# An antibody Fv against a UPF0058 family protein

An arginine in a loop of the target stood out at this site, with side chains from both antibody chains gathered around it. The target was a UPF0058 family protein from Haloarculaceae, possibly a single domain of it, and the binder was a 223-residue Fv. All structures and binding effects described here came from a structure prediction model, with none tested in the laboratory.

Target sequence: MRKQELIHIHSLLVVTRQHLAEQADIEIPADAFDGYDDSGIGPTAIAERKDAHKAAVHQLLDGFQTTLNTHKKSADALTPSSESVDASPAQSS

Starting design: VH: QVQLQESGAEVMKPGASVKISCKATGYTFTDDEIEWVKQRPGHGLEWIGEIDPEYGDTYYNEKFKGKATFTADTSSNTAYMQLSSLTSEDSAVYYCARLQYGVMYWGQGTTLTVSS VL: DIELTQSPATLSVTPGDSVSLSCRASQSVNKILHWYQQKSHESPRLLIKYATTLESGIPSRFSGSGSGTDFTLSINSVETEDFGMYFCQQMKGRVPTFGGGTKLEIK

Here is the predicted structure of the unmutated complex.
């Protein structure tokens, strides 16, 4: 992948994170994006090495995965058919 | 297993050129940049520069421009560093390293001795 | 270039002692600082990445702390195999740089 293409992906993932943070029904875990934020490498750092942008993209994807896994657990807990109106939940995976 | 295997020790005369090889196995060679590092006793570790083997793009530490030249051969999964116009100051151990998400994973090193 | 200053230059200790090694950067490197061990005639071995993350296969007696400009590598209860050189390395700047090293030697 070209460095310029990787920077475009990096930028799109930052925008996606901003949109996710604005959703009222989604809670971003406090530390989900710490790896990304601690790096200090944003998509405007065009003079940084290609690998810095690879690492940034990887950190953002990890943050998304953590957030979506947490949201799935919260959404499953709020589903009225399985936990709060208990009629013997079948323990299915 | 991921492995970087460097070429063997070299003894060279001042003014000569040398080419050090770094053969990669255990991963897709074009996925990651190869870093080059110089180590002299008493002078520590110095980054020489890097090559992107996918496109052949290079970046050199200003201190080594004109001294070091990087190439890569994707058919043999081998990176090369050429050092030109050797002096006694070039006597050192030279490492290649695979760069993965900001972290270096090192080859075994190549000892270069430049003496008259 | 970002300069890394390691102190002390030499630490003489007895096995079982606990020690801390310092690395100070001339400007912030955030957490993009790695610690390496190097024994005689060997290549550098990664211990700690991103200031605090222990590399897989490294004993838990090694730990890292810090952010910005001040970093510490700690070794809890030094073992005989731990003697050697320790380097910090920053990867925040376009030009990666290394500290001058701390030699850990037997007292």
């Amino acid at each position: 992948m070209r460095k310029q293409e990787l920077i475009h992906i990096h930028s799109l993932l930052v925008v996606t994170r901003q949109h996710l943070a604005e959703q009222a029904d989604i809670e971003i875990p406090a530390d989900a994006f710490d790896g990304y934020d601690d790096s200090g490498i944003g998509p405007t750092a065009i003079a940084e090495r290609k690998d810095a942008h690879k690492a940034a993209v990887h950190q953002l994807l990890d943050g998304f995965q953590t957030t979506l896994n947490t949201h799935k657990k919260s959404a499953d807990a709020l589903t009225p058919s399985s936990e709060s109106v208990d009629a013997s939940p079948a323990q299915s995976s | 297993q991921v492995q970087l295997q460097e070429s063997g020790a070299e003894v060279m005369k001042p003014g000569a050129s040398v080419k050090i090889s770094c053969k990669a196995t255990g991963y897709t060679f074009t996925d990651d940049e190869i870093e080059w590092v110089k180590q002299r006793p008493g002078h520590g570790l110095e980054w020489i520069g890097e090559i992107d083997p996918e496109y052949g793009d290079t970046y050199y530490n200003e201190k080594f421009k004109g001294k070091a030249t990087f190439t890569a051969d994707t058919s043999s999964n081998t990176a090369y560093m050429q050092l030109s116009s050797l002096t006694s100051e070039d006597s050192a151990v030279y490492y290649c390293a695979r760069l993965q998400y900001g972290v270096m994973y090192w080859g075994q090193g190549t000892t270069l001795t430049v003496s008259s | 270039d970002i300069e890394l200053t390691q102190s002390p230059a030499t630490l003489s200790v007895t096995p079982g002692d606990s020690v801390s090694l310092s690395c100070r950067a001339s400007q912030s490197v955030n957490k993009i600082l790695h610690w390496y061990q190097q024994k005689s005639h060997e290549s550098p071995r990664l211990l700690i990445k991103y200031a605090t993350t222990l590399e897989s296969g490294i004993p838990s007696r090694f730990s890292g702390s810090g952010s910005g400009t001040d970093f510490t590598l700690s070794i809890n209860s030094v073992e005989t195999e731990d003697f050697g050189m320790y380097f910090c390395q920053q990867m925040k700047g376009r030009v990666p740089t290394f500290g001058g090293g701390t030699k850990l030697e037997i007292k």

Numbering runs sequentially along each chain, not by an antibody scheme. Binder residues are labelled heavy-chain or light-chain, and unlabelled residues belong to the target. The arginine was R49, followed by a helix bearing K50, D51, K54, A55 and H58. Each round was compared with the parent sequence, meaning the best design up to that point.

## CDR-H3 and its neighbours

Round 1 combined heavy-chain D52E and Y101A with light-chain G93P. The aspartate had formed a salt bridge with K50, and the glycine had grazed R49. The tyrosine had lain against K54, A55 and H58, its backbone hydrogen-bonded to D51. The set was predicted to destabilize the complex severely. The pose shifted, the alanine only brushed K54, and neither other new residue held a steady contact. Losing both ring and salt bridge probably outweighed the contacts gained elsewhere.

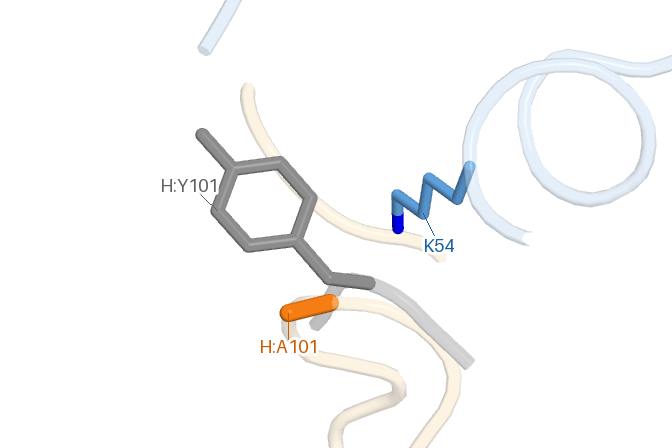
Heavy-chain Y101A near K54, with the old binder overlaid on the new pose, the old side chain gray, the new one orange and target residues blue. Here and below, any dashes link polar atoms that lie close in one sampled model; some don't hold up in repeat predictions, and the text doesn't count them.

Round 2 tried heavy-chain Q100K and Y101Q with light-chain K31R. The glutamine had scarcely reached D51, the tyrosine had covered the helix, and the lysine had rested on D38. Destabilization of the complex was predicted. Light-chain R31 added a salt bridge to D38, but heavy-chain K100 found no partner, and heavy-chain Q101 held only H58. Reduced helix coverage, with looser light-chain packing on R49, may explain the result.

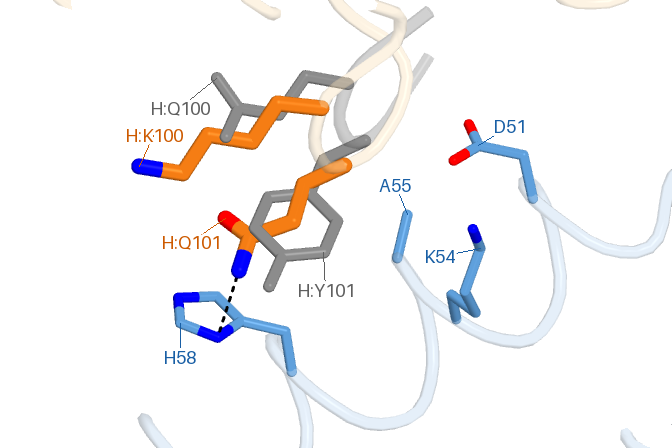
Heavy-chain Y101Q and Q100K with D51, K54, A55 and H58.

In round 3, heavy-chain L99G and light-chain P96M replaced residues that had packed against D51 and R49, respectively. The pair was predicted to destabilize the complex greatly. No reliable pose emerged, so new contacts could not be read. Removing a leucine side chain and a proline ring may have loosened both CDR3 loops.

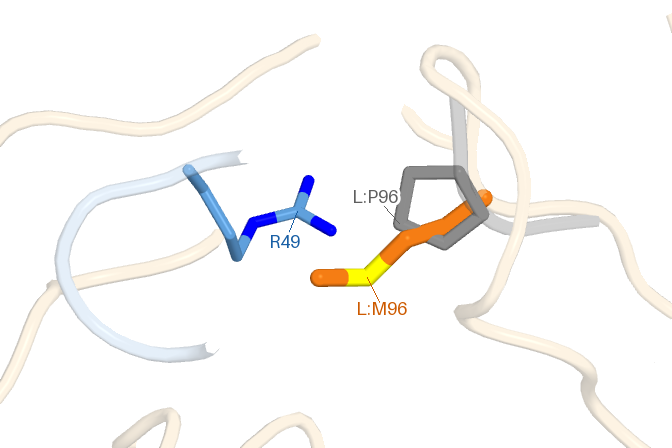
Light-chain P96M beside R49, overlaid on the parent pose.

Round 4 paired heavy-chain L99E, at the leucine against D51, with light-chain R94P. That arginine had lain along R49, close to its like charge, and hydrogen-bonded to it through the backbone. The model predicted a large destabilization and could not place the binder with confidence. A glutamate beside D51 might be repelled, and proline cannot donate a backbone hydrogen bond.

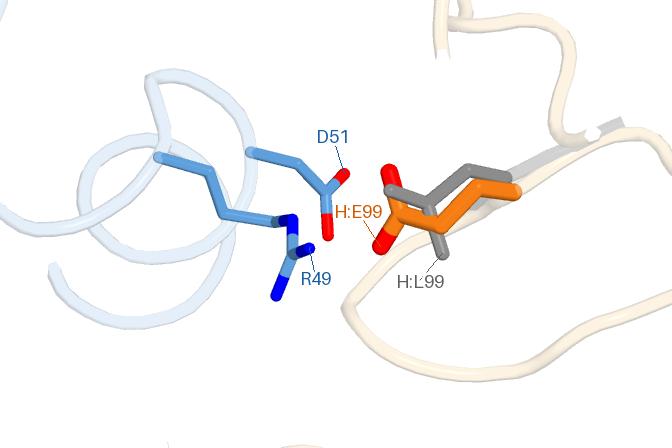
Heavy-chain L99E near R49 and D51, overlaid on the parent pose.

## The target's loops and N-terminus

Round 5 introduced heavy-chain E54V with light-chain N30Y and G93N. The glutamate had bonded to K50 and the M1 backbone, the asparagine to the backbones of D38 and S39, and the glycine had skimmed R49. Predicted stability was essentially unchanged. The valine had no lasting contact, the tyrosine lay on S39 and G40, and the new asparagine brushed E48 and R49. New packing may have offset the lost polar bonds.

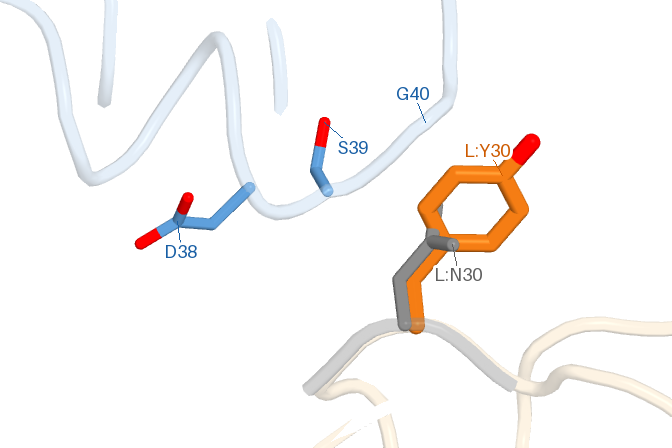
Light-chain N30Y with D38, S39 and G40.

Round 6 made heavy-chain D57E, where the aspartate had no steady partner, and light-chain R94W, at the arginine alongside R49. Together they were predicted to stabilize the complex, and this became the parent sequence. The glutamate just reached R2. The tryptophan kept the packing and backbone bond to R49 and added a hydrogen bond to the A47 backbone, although light-chain P96 lost its packing. Replacing a repelling charge with an aromatic ring plausibly helped, but neither substitution was tested alone.

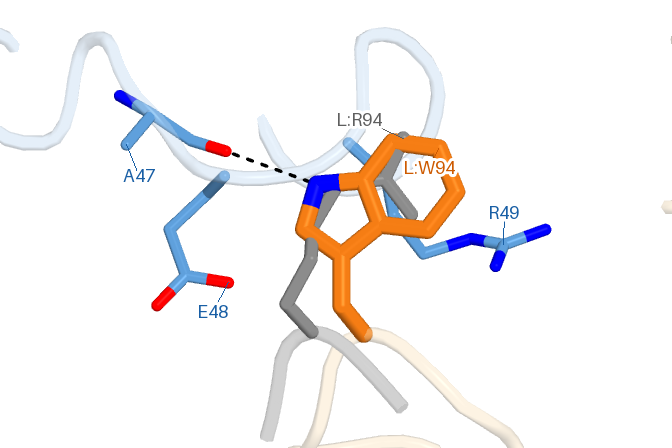
Light-chain R94W with A47, E48 and R49.

Heavy-chain E33W and E54K joined light-chain I32S in round 7. The glutamates had formed salt bridges with K54 and K50, respectively, and the isoleucine had rested on S39. The complex was predicted to be strongly destabilized, with no trustworthy pose. Removing acidic partners from both lysines, while placing a positive charge near K50, was a likely cause.

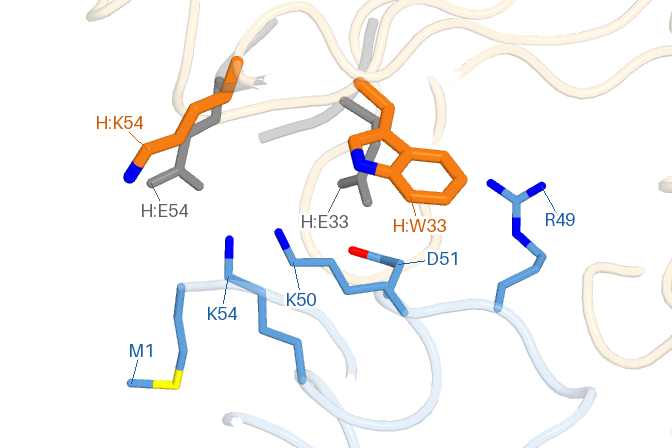
Heavy-chain E33W and E54K with M1, R49, K50, D51 and K54.

Round 8 brought heavy-chain D32N and Q100R, at positions that had only grazed K54 and D51, and light-chain K92R, whose lysine had paired with E48. These were predicted to stabilize the complex and entered the parent sequence. Light-chain R92 kept the salt bridge and also lay against I41, while both heavy-chain contacts stayed faint. The larger arginine may have fitted better, though the contacts explained little of the gain.

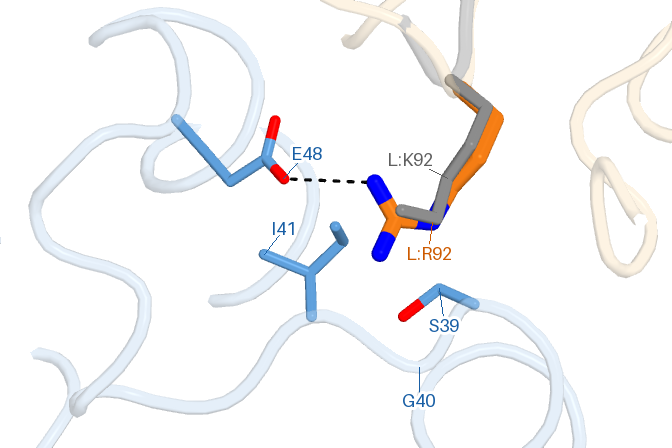
Light-chain K92R with S39, G40, I41 and E48.

## The surface around D51

In round 9, heavy-chain E50Y replaced a salt-bridge partner of R49, and heavy-chain L99Q replaced the leucine against D51. A large destabilization of the complex was predicted. The tyrosine packed against R49, but the glutamine hardly touched R49 or D51. Heavy-chain E33 switched from K54 to R49, and heavy-chain G102 lost its backbone bond to D51. Compensating for the missing acid seemed to disrupt the surrounding network.

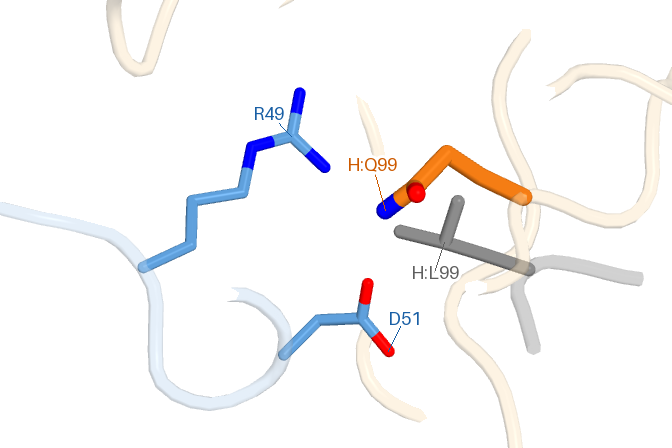
Heavy-chain L99Q with R49 and D51.

Round 10 combined heavy-chain L99V and G102P with light-chain Y50F. The leucine had packed on D51, the glycine backbone had bonded to it, and the tyrosine had skimmed A55 and Q59. The combination was predicted to destabilize the complex sharply, and its pose was uncertain. Proline lacks the amide hydrogen that the D51 bond probably required, and valine has less reach than leucine.

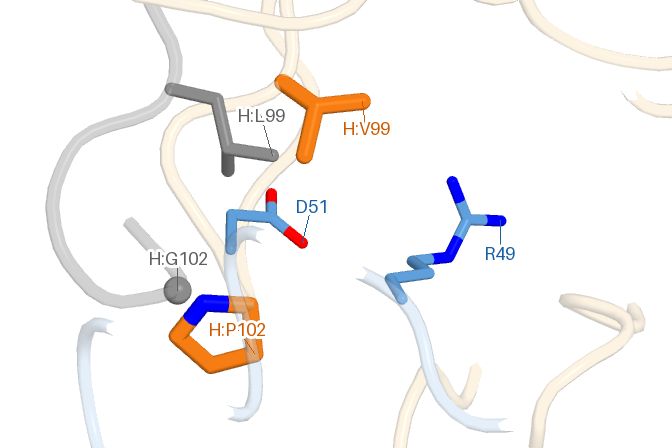
Heavy-chain L99V and G102P with R49 and D51.

Round 11 tried heavy-chain G102L, at that same glycine, with light-chain K31R and T52K. In this parent the lysine already had a salt bridge to D38, while the threonine had no steady contact. The model predicted stabilization of the complex, and all three were carried forward. The leucine preserved the backbone bond to D51 and packed against R49, D51, A52 and A55. Light-chain R31 kept the D38 pairing, light-chain K52 remained free, and I41 passed from light-chain R92 to light-chain I32. The leucine filling unused space seemed the likeliest contribution.

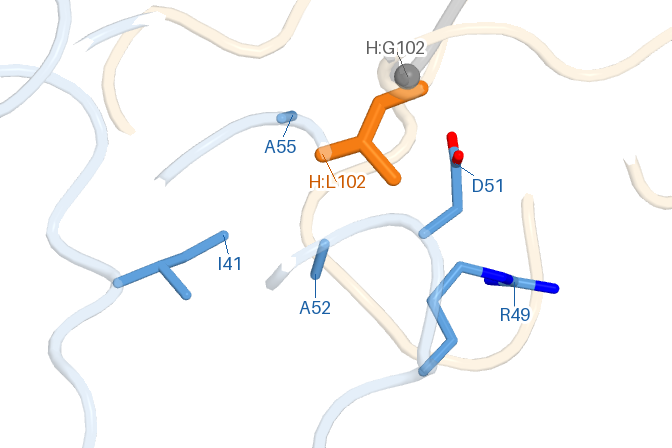
Heavy-chain G102L with I41, R49, D51, A52 and A55.

Round 12 made heavy-chain E33K and Y101M. The glutamate had paired with K54 while sitting near the like-charged D51, and the tyrosine had spanned K54, A55 and H58. These were predicted to destabilize the complex heavily. The lysine paired with D51 but approached the positive R49, and the methionine covered only A55 and H58. Heavy-chain positions 101 and 102 both lost their backbone bonds to D51, and heavy-chain E54 lost K50. The new salt bridge apparently could not repay those losses.

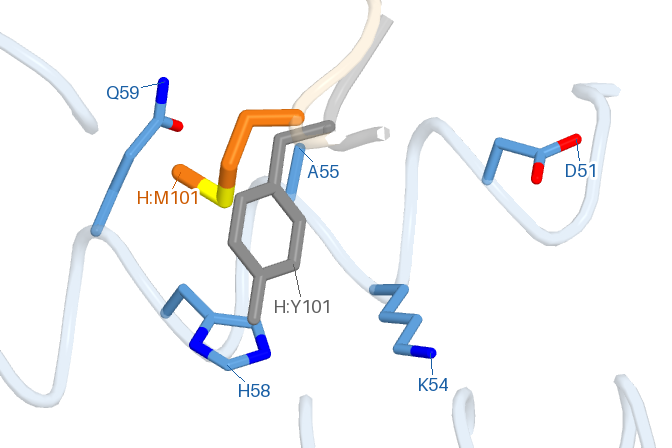
Heavy-chain Y101M with D51, K54, A55, H58 and Q59.

## The light-chain face and the heavy-chain tyrosines

Round 13 introduced light-chain I32L, Y50H and W94A. The isoleucine had packed on S39 and I41, the tyrosine had brushed A55 and Q59, and the tryptophan had engaged A47, E48 and R49. The complex was predicted to be destabilized. The leucine only grazed I41, the alanine only grazed R49, and the histidine had no lasting contact. Thinner packing across this face probably accounted for it.

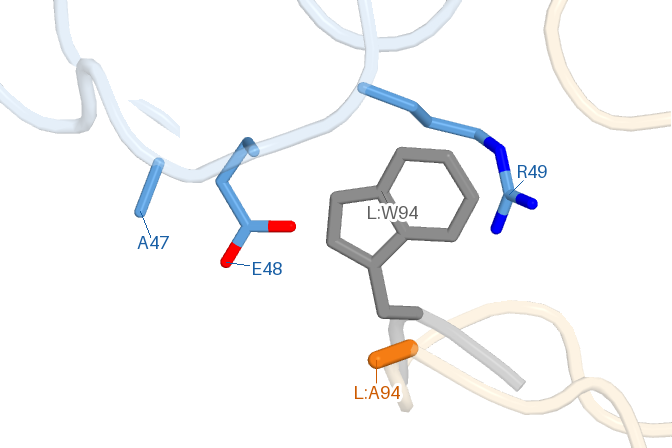
Light-chain W94A with A47, E48 and R49.

Light-chain M91Y and W94D, in round 14, replaced residues that had both lain against R49. This pair was also predicted to destabilize the complex. The tyrosine still packed there. The aspartate kept the backbone bond to R49 but lost the ring's other contacts and sat near the negative E48. With charges of either sign meeting a like neighbour, this position appeared better suited to a neutral ring.

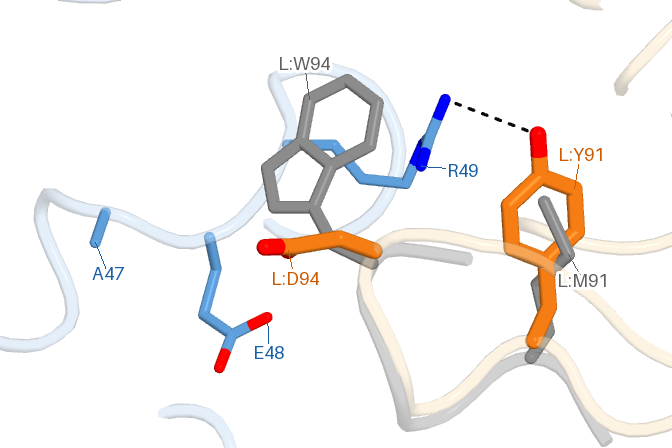
Light-chain W94D and M91Y with A47, E48 and R49.

Round 15 made heavy-chain Y55D and Y101T. The first tyrosine had covered M1 and R2 and bonded to the M1 backbone, while the second had lain along the helix. Again the prediction was destabilization of the complex. The aspartate held no steady contact, and the threonine kept D51, A55 and H58 but missed K54. Heavy-chain E33 and E57 also lost their salt bridges to K54 and R2, suggesting that the rings had supported neighbouring charge pairs.

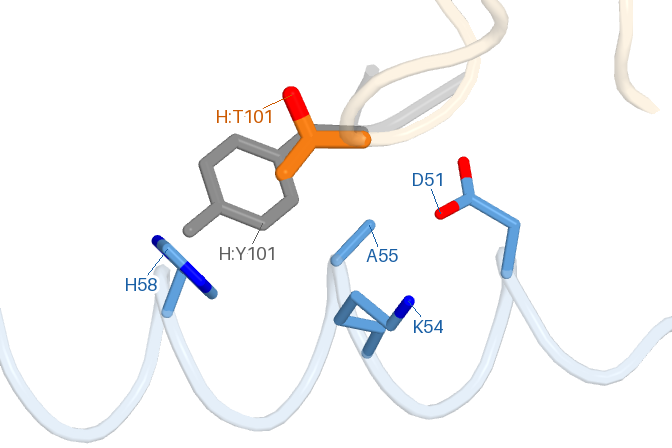
Heavy-chain Y101T with D51, K54, A55 and H58.

## The assembled interface

The best design was the parent sequence from round 11, carrying heavy-chain D32N, D57E, Q100R and G102L and light-chain K31R, T52K, K92R and R94W. Together these were predicted to stabilize the complex greatly relative to the start, with a confidently modelled interface.

Final design: VH: QVQLQESGAEVMKPGASVKISCKATGYTFTDNEIEWVKQRPGHGLEWIGEIDPEYGETYYNEKFKGKATFTADTSSNTAYMQLSSLTSEDSAVYYCARLRYLVMYWGQGTTLTVSS VL: DIELTQSPATLSVTPGDSVSLSCRASQSVNRILHWYQQKSHESPRLLIKYAKTLESGIPSRFSGSGSGTDFTLSINSVETEDFGMYFCQQMRGWVPTFGGGTKLEIK

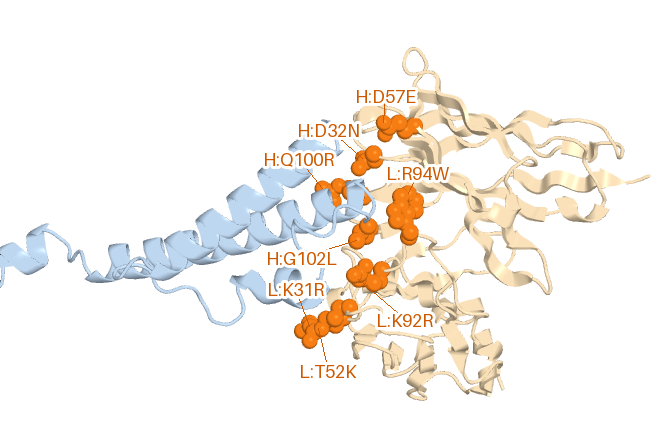
The final complex, with the target pale blue, the binder pale orange and side chains that differ from the start shown as orange spheres.

Substitutions always came in groups, so preferences at single positions remained inferences. The predictions favored enclosing R49 with both acids and bulky neutral side chains: heavy-chain E35, E50 and L102, and light-chain M91 and W94. At D51 they favored packing from heavy-chain L99 and backbone hydrogen bonds from heavy-chain positions 101 and 102, with the ring of heavy-chain Y101 extending over K54, A55 and H58.

Around that centre, the favored arrangement matched charges: heavy-chain E33 to K54, heavy-chain D52 and E54 to K50, heavy-chain E57 to R2, and light-chain R31 and R92 to D38 and E48. Heavy-chain Y55 covered the N-terminus, and light-chain I32 covered S39 and I41. Heavy-chain E54 and light-chain N30 were replaced together without a clear net cost.

The predictions argued against reversing the heavy-chain acids, introducing prolines into the CDR3 loops, or putting a charged or small residue at light-chain position 94. Every tested variant that replaced heavy-chain L99 or Y101 was predicted to destabilize the complex, so the predictions favored keeping both.